A protein surface that mixes nonpolar and charged side chains sets a binder two tasks: to cover the greasy parts closely enough to displace water, and to leave no charge buried without a partner. That was the problem posed by this target, a ferrous iron transporter FeoA-like domain-containing protein from Oxalobacteraceae.

Target sequence: MSQPPSTFLKTAAISNLAQLRKGDSATVIGLADDEGSAATFMKNRLQELGFTPGERIHVHAEAFPCKDPMAIRVGNSIFALRRREAARIYIAQNDNESD

The binder was a nanobody (VHH), which began as: QVQLVESGGGLVRPGGSLRLSCAASGSISYINGMGWYRQAPGKQRELVARISSGGDTEYADSVKGRFTISRDNAKNAVYLQMNSLKPEDTAVYYCNAWIESGFWGLYWGQGTQVTVSS

This is the structural model for those sequences.
Amino acid sequence: MSQPPSTFLKTAAISNLAQLRKGDSATVIGLADDEGSAATFMKNRLQELGFTPGERIHVHAEAFPCKDPMAIRVGNSIFALRRREAARIYIAQNDNESD
Amino acid sequence: QVQLVESGGGLVRPGGSLRLSCAASGSISYINGMGWYRQAPGKQRELVARISSGGDTEYADSVKGRFTISRDNAKNAVYLQMNSLKPEDTAVYYCNAWIESGFWGLYWGQGTQVTVSS
Repeated sequence: MSQPPSTFLKTAAISNLAQLRKGDSATVIGLADDEGSAATFMKNRLQELGFTPGERIHVHAEAFPCKDPMAIRVGNSIFALRRREAARIYIAQNDNESD
Repeated sequence: QVQLVESGGGLVRPGGSLRLSCAASGSISYINGMGWYRQAPGKQRELVARISSGGDTEYADSVKGRFTISRDNAKNAVYLQMNSLKPEDTAVYYCNAWIESGFWGLYWGQGTQVTVSS
């Protein structure tokens, strides 16, 4: 069953990196802005690793058997993240990638 | 600084056996999974066997029944017992591990050569 084409002005659904699997790619749109010193430390660390708006990311590998942690390519580097950490990274995948 | 070091490679005749070892060292908080991969000249690196922290295993079809992976969590080590070796098993063997040391990383060893020939 074909899906209708994406409408003009429609944005991709907002999701997070933890929803992806090995082989998936996306663009970072932002980081979670939770309260607390631990949350602020993690946000700053993810920014230092290169998870900033506009960056392309790719899920390079997943640990066995629970697929957690995951190895993420961002730029020329690969970093491993637990899925609970990856959930703090908001991403966009295009609605019309079926083309 | 986390490091993985392989050992136990060498030259062996067809039908022989080798035991590979790989130990992780450095500032390690936790090791999730460990595994063995191999790369023959001109070929892509391929999974041989991997083992989770809970002991779950996965093997490439080409080595099932001949190779056995095991780990010693107290020593942060993974082993590959290779029996009934064939010339097709000739490759550089690499270990890897998912290690938390401050942050998570997927780490690779430098490799150890296994050569099976008459």

All structures and binding changes here were computed predictions, not measurements. Residues are numbered sequentially along each chain rather than by an antibody scheme. Every change was made in the binder's recognition loops (CDRs), and each variant was built from, and compared with, the best design so far.

## Variant 1: S52→A and W98→I

S52→A removed a hydroxyl from CDR2, and W98→I replaced a broad CDR3 ring with a branched chain. The starting design had no reliable placement on the target, so what its residues touched was unknown. The binder bearing both changes was predicted to stick less well than the start. It could not be placed reliably either, leaving no contacts to explain the loss.

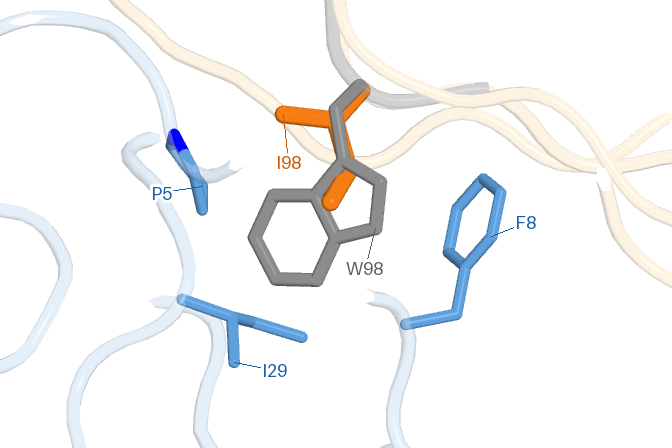
W98→I near target P5, F8 and I29, with the old binder laid onto the new pose, the old side chain in gray, the new one in orange and target residues in blue. Here and below, any dashes link polar atoms that lie close in one sampled model; the text goes by what most predictions agree on, which may be fewer bonds.

## Variant 2: F103→D

In CDR3, F103→D exchanged a phenyl ring with no established partners for a short acid. Introducing it was expected to lower binding. The pose remained uncertain, though one possible reason is that aspartate offers little nonpolar surface and is costly to pull out of water.

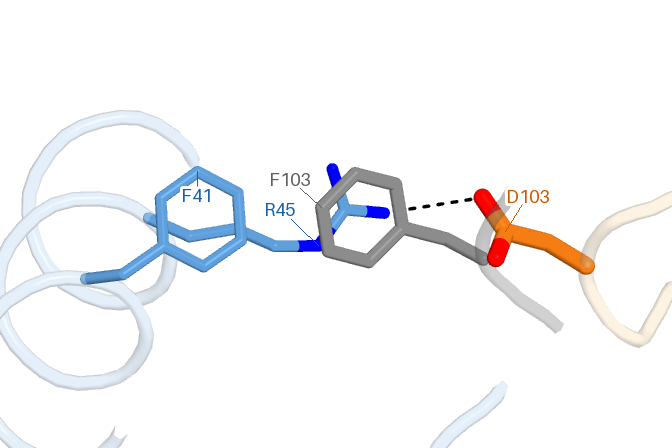
F103→D, shown with target F41 and R45.

## Variant 3: N32→F and D56→F

N32→F in CDR1 and D56→F in CDR2 turned two polar residues aromatic. Set against the start, the variant's predicted affinity came out behind. The added rings produced no dependable binding arrangement, and neither change could be blamed alone.

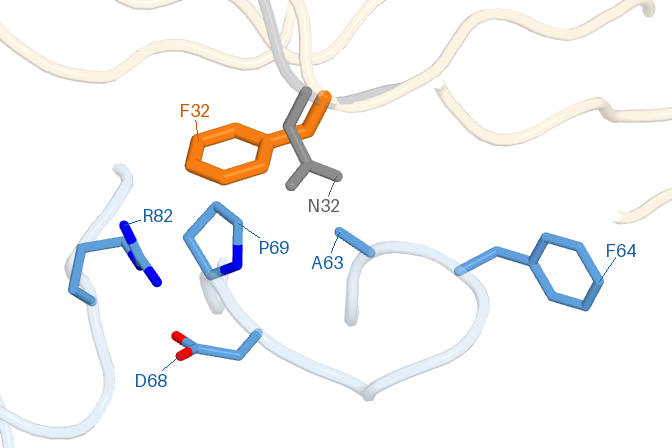
N32→F, with target A63, F64, D68, P69 and R82.

## Variant 4: R50→F and S52→A

R50→F and S52→A stripped a positive charge and a hydroxyl from CDR2. The modelled effect was weaker binding. Both changes removed hydrogen-bonding groups, but without a trustworthy pose there was no telling whether that was the cause.

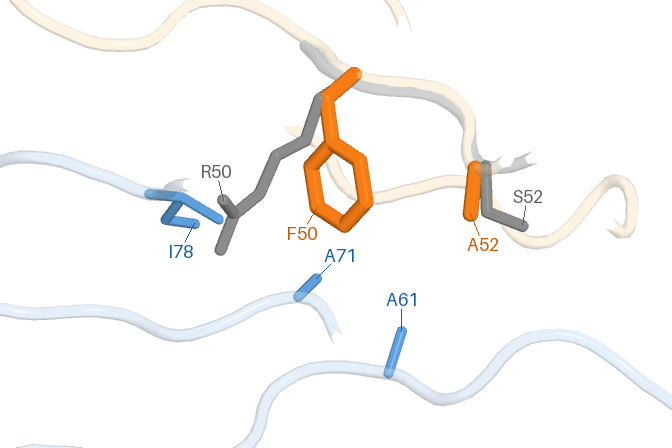
R50→F and S52→A near target A61, A71 and I78, with the old binder overlaid on the new pose.

## Variant 5: W98→Y

W98→Y kept an aromatic residue in CDR3 while making it smaller. This binder was predicted to hold the target less well than the start. Its contacts were unresolved, but because the change came alone, it suggested that tryptophan's size or shape mattered beyond simply being aromatic.

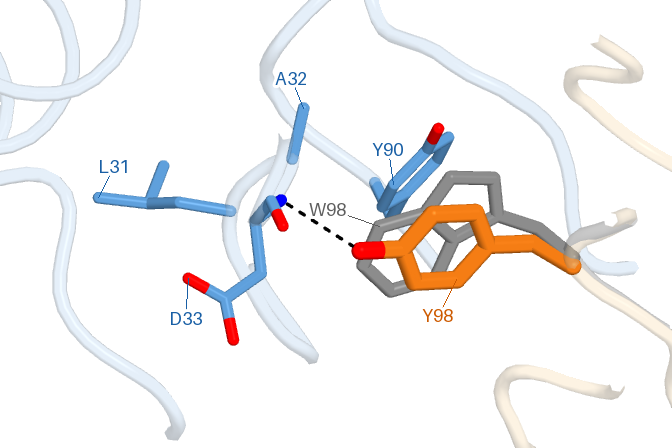
W98→Y near target L31, A32, D33 and Y90, with the old binder overlaid on the new pose.

## Variant 6: G105→I

G105→I put a branched side chain where CDR3 had none. The change lowered computed binding and left the placement in doubt. Glycine allows backbone angles that isoleucine resists, so the loop may have needed that freedom, or lacked room for the bulk.

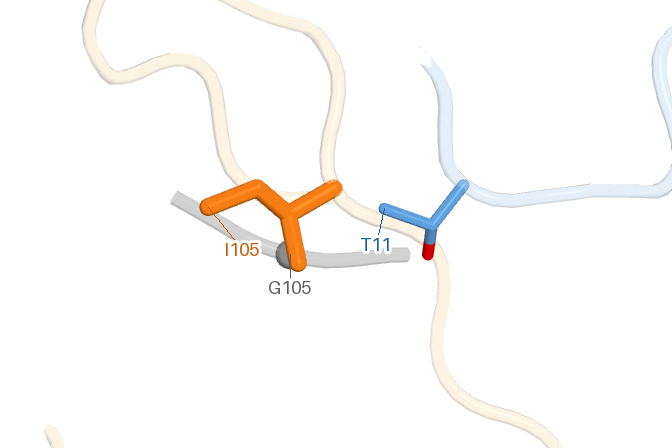
G105→I and target T11, with the old binder superposed on the new pose.

## Variant 7: W98→V and L106→V

W98→V and L106→V shrank two nonpolar CDR3 side chains. Predicted affinity fell behind that of the start. No credible interface emerged, so the loss of nonpolar reach was only a possible explanation.

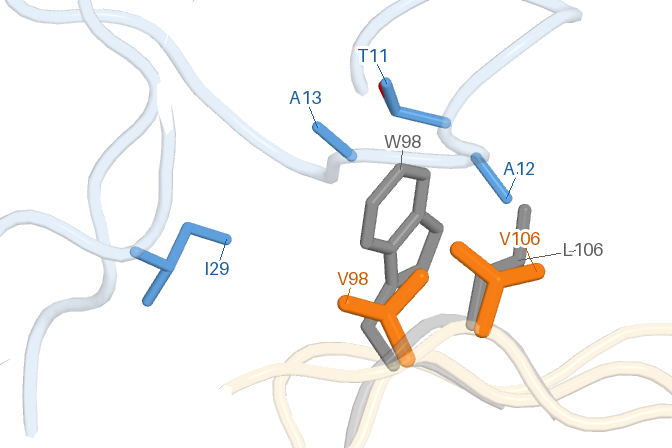
W98→V and L106→V near target T11, A12, A13 and I29, with the old binder superposed on the new pose.

## Variant 8: R50→Y and D56→V

R50→Y and D56→V replaced opposite charges in CDR2 with a phenol ring and a small nonpolar group. The expected result was that binding got weaker. The binder again found no definite seat, and the effects of the two changes could not be separated.

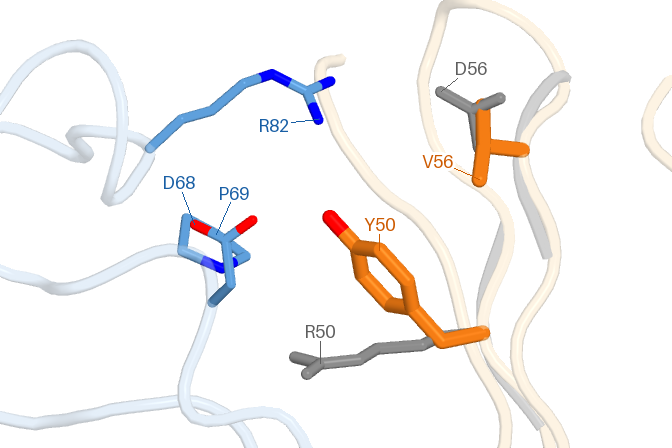
R50→Y and D56→V near target D68, P69 and R82, with the old binder laid onto the new pose.

## Variant 9: W98→P and G105→L

In CDR3, W98→P swapped the indole for a ring that closes onto the backbone, and G105→L added bulk. The binder carrying them was predicted to stick worse than the start. Its position was too uncertain to interpret, although both changes restrict the backbone and might have distorted the loop.

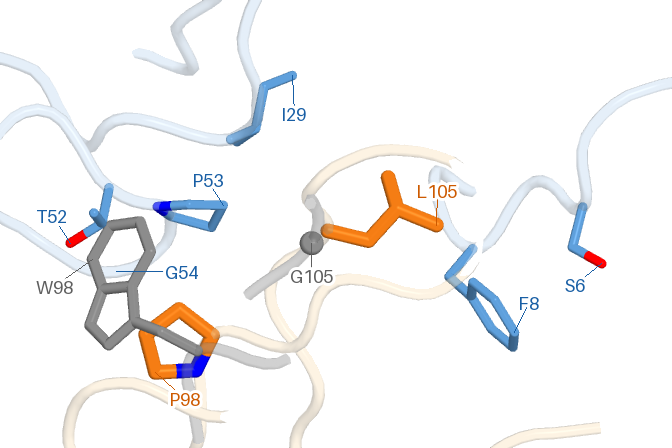
W98→P and G105→L near target S6, F8, I29, T52, P53 and G54, with the old binder laid onto the new pose.

## Variant 10: S52→F

S52→F placed a large ring at a small, polar CDR2 position. Introducing it reduced predicted binding. Crowding or the missing hydroxyl could have been responsible, but there were no reliable contacts to decide between them.

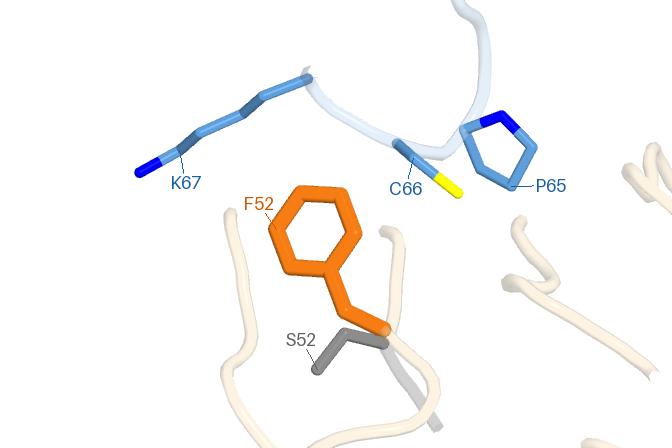
S52→F near target P65, C66 and K67, with the old binder overlaid on the new pose.

## Variant 11: R50→K

R50→K preserved a positive charge in CDR2 while exchanging a flat guanidinium group for an amine. Computed affinity came out below that of the start. Although the pose was unsettled, the result suggested that charge alone was not enough, and that arginine's shape or hydrogen bonding counted.

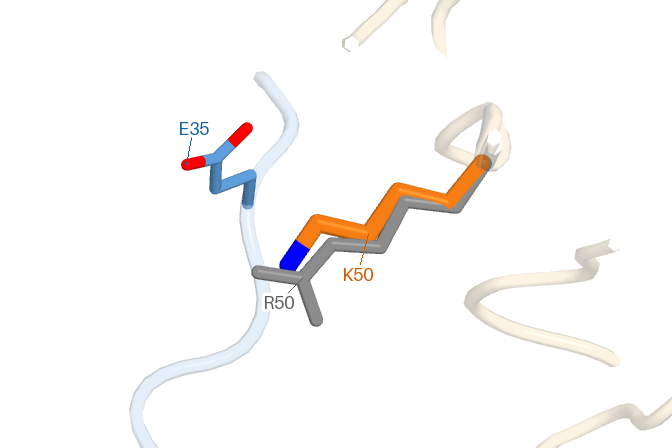
R50→K and target E35, with the old binder overlaid on the new pose.

## Variant 12: S52→L

S52→L gave CDR2 a flexible nonpolar side chain in place of serine. The predicted effect was weaker binding, so the start remained the best design so far. No firm contacts explained this. With phenylalanine also losing alone, and alanine losing in pairs, position 52 appeared to prefer something small and polar.

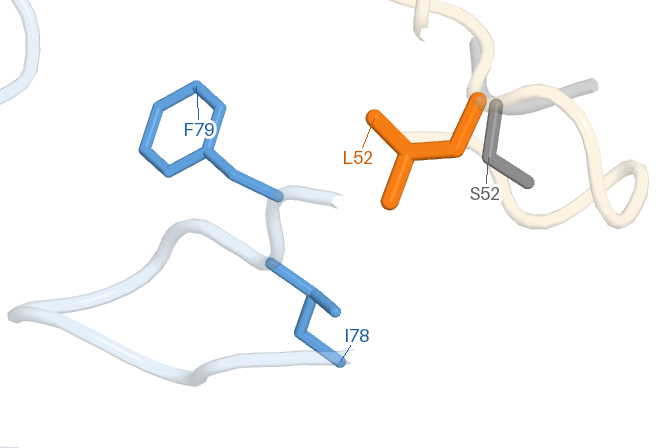
S52→L near target I78 and F79, with the old binder superposed on the new pose.

## Variant 13: L106→Y

L106→Y replaced a CDR3 leucine, whose partners in the starting design were unknown, with a longer, hydroxyl-tipped aromatic. The binder bearing it was predicted to stick better than the start, and it became the best design so far.

The complex now had a credible arrangement, with binder Y106 lying against target H60, A61 and A71. Alanines leave a shallow nonpolar surface that a flat ring can cover, and histidine offers another ring to lean on. That fit plausibly helped anchor CDR3 on the target's strands.

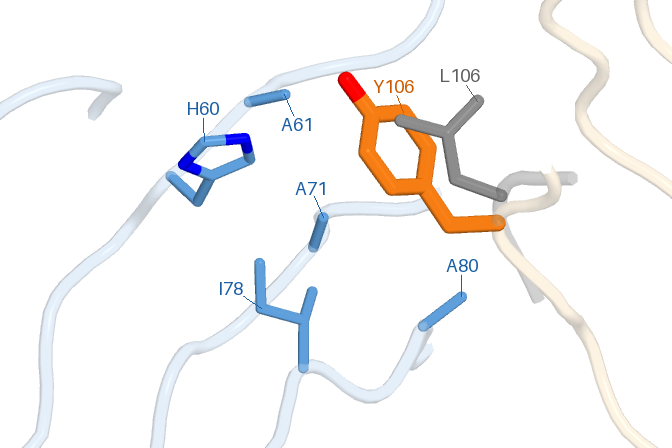
L106→Y, with target H60, A61, A71, I78 and A80.

## Variant 14: D56→L and W104→Y

With Y106 retained, D56→L was made in CDR2 and W104→Y in CDR3. Binder D56 had rested against target F64, while binder W104 had touched target P69, A80 and R82. Introducing the pair raised predicted binding greatly, and both changes were carried forward.

Binder L56 met target P65 as well as F64. A phenyl ring and a proline form a nonpolar patch, which probably suited leucine better than a charged aspartate. The smaller Y104 stayed against target P69 and R82 but no longer reached A80. The leucine offered the easier chemical explanation, yet the gain could be credited only to the pair.

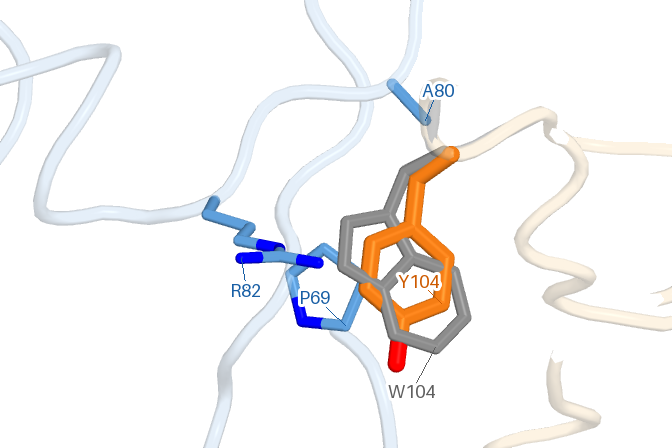
W104→Y, with target P69, A80 and R82.

## Variant 15: Y104→W and Y106→L

Y104→W and Y106→L restored the original CDR3 while keeping L56. Binder Y104 had contacted target P69 and R82, and binder Y106 had covered target H60, A61 and A71. Set against the best design so far, predicted affinity came out far behind, so both tyrosines stayed.

Binder W104 regained target A80, but L106 only grazed target A61, A71 and A80 and did not reach H60. Elsewhere, the salt bridge between binder E100 and target R82 disappeared. Looser packing on the strands may have shifted the loop enough to break it, though neither reversal was isolated. Since this variant was simply the start plus L56, that leucine alone could not account for the progress made.

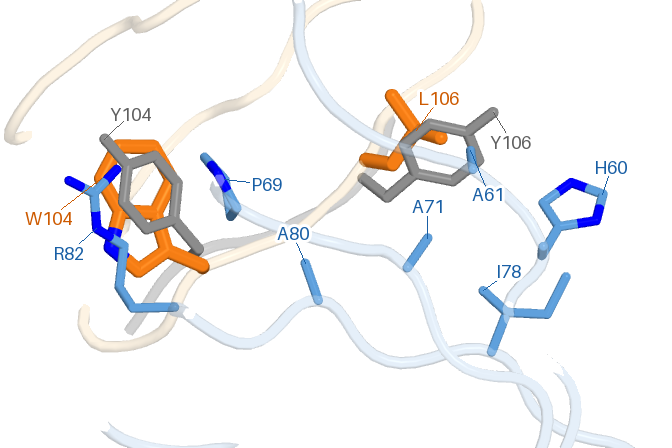
Y106→L and Y104→W, with target H60, A61, P69, A71, I78, A80 and R82.

## Variant 16: G102→E

G102→E added an acidic side chain at a CDR3 position that had made no consistent contact with the target. The modelled effect was stronger binding than in the best design so far, and the change was kept.

Binder E102 merely brushed target F41, which did not explain the gain. Glutamate may have influenced the loop's shape or its overall charge, but both ideas were conjecture.

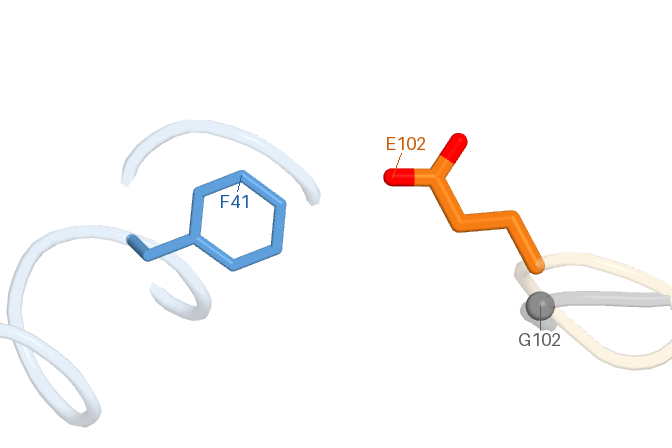
G102→E, with target F41.

## The resulting design

Variant 16 was the best overall, carrying D56→L, G102→E, W104→Y and L106→Y. It was predicted to bind far better than the start, with a confidently modelled interface.

Final sequence: QVQLVESGGGLVRPGGSLRLSCAASGSISYINGMGWYRQAPGKQRELVARISSGGLTEYADSVKGRFTISRDNAKNAVYLQMNSLKPEDTAVYYCNAWIESEFYGYYWGQGTQVTVSS

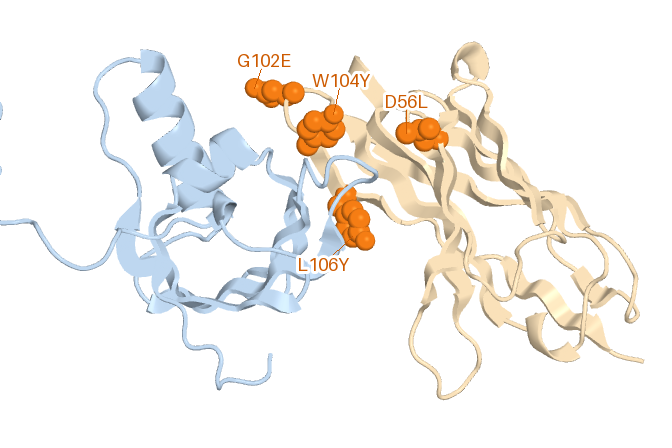
The whole final complex, with the target in pale blue, the binder in pale orange and the side chains that differ from the start as orange spheres.

The predictions favored broad aromatic side chains in CDR3, laid over the target's strands and the adjoining loop. Binder W98 spread across target A61, E62, A63, P69, M70, A71 and A80, and every variant that replaced it fell behind. Binder Y106 covered target H60, A61, A71 and I78. Binder F103 met the helical target residues F41 and R45, while binder Y104 lay against target P69 and R82. An acid at binder position 100 supplied the salt bridge to that same arginine, and glutamate was favored over glycine at 102 for reasons that stayed unclear.

In CDR2, the favored arrangement surrounded target F64 with binder R50, S52, L56 and E58. Arginine at 50 also hydrogen-bonded to the backbone of target E62, position 52 did best as a small polar residue, and the nonpolar leucine at 56, gained together with Y104, extended the contact to target P65.

The predictions argued against shrinking binder W98, exchanging R50 even for lysine, putting aspartate at 103, adding bulk at 52 or 105, or undoing the two CDR3 tyrosines together. Extra nonpolar bulk often lost, and the predictions favored it where it lay against a matching nonpolar patch on the target.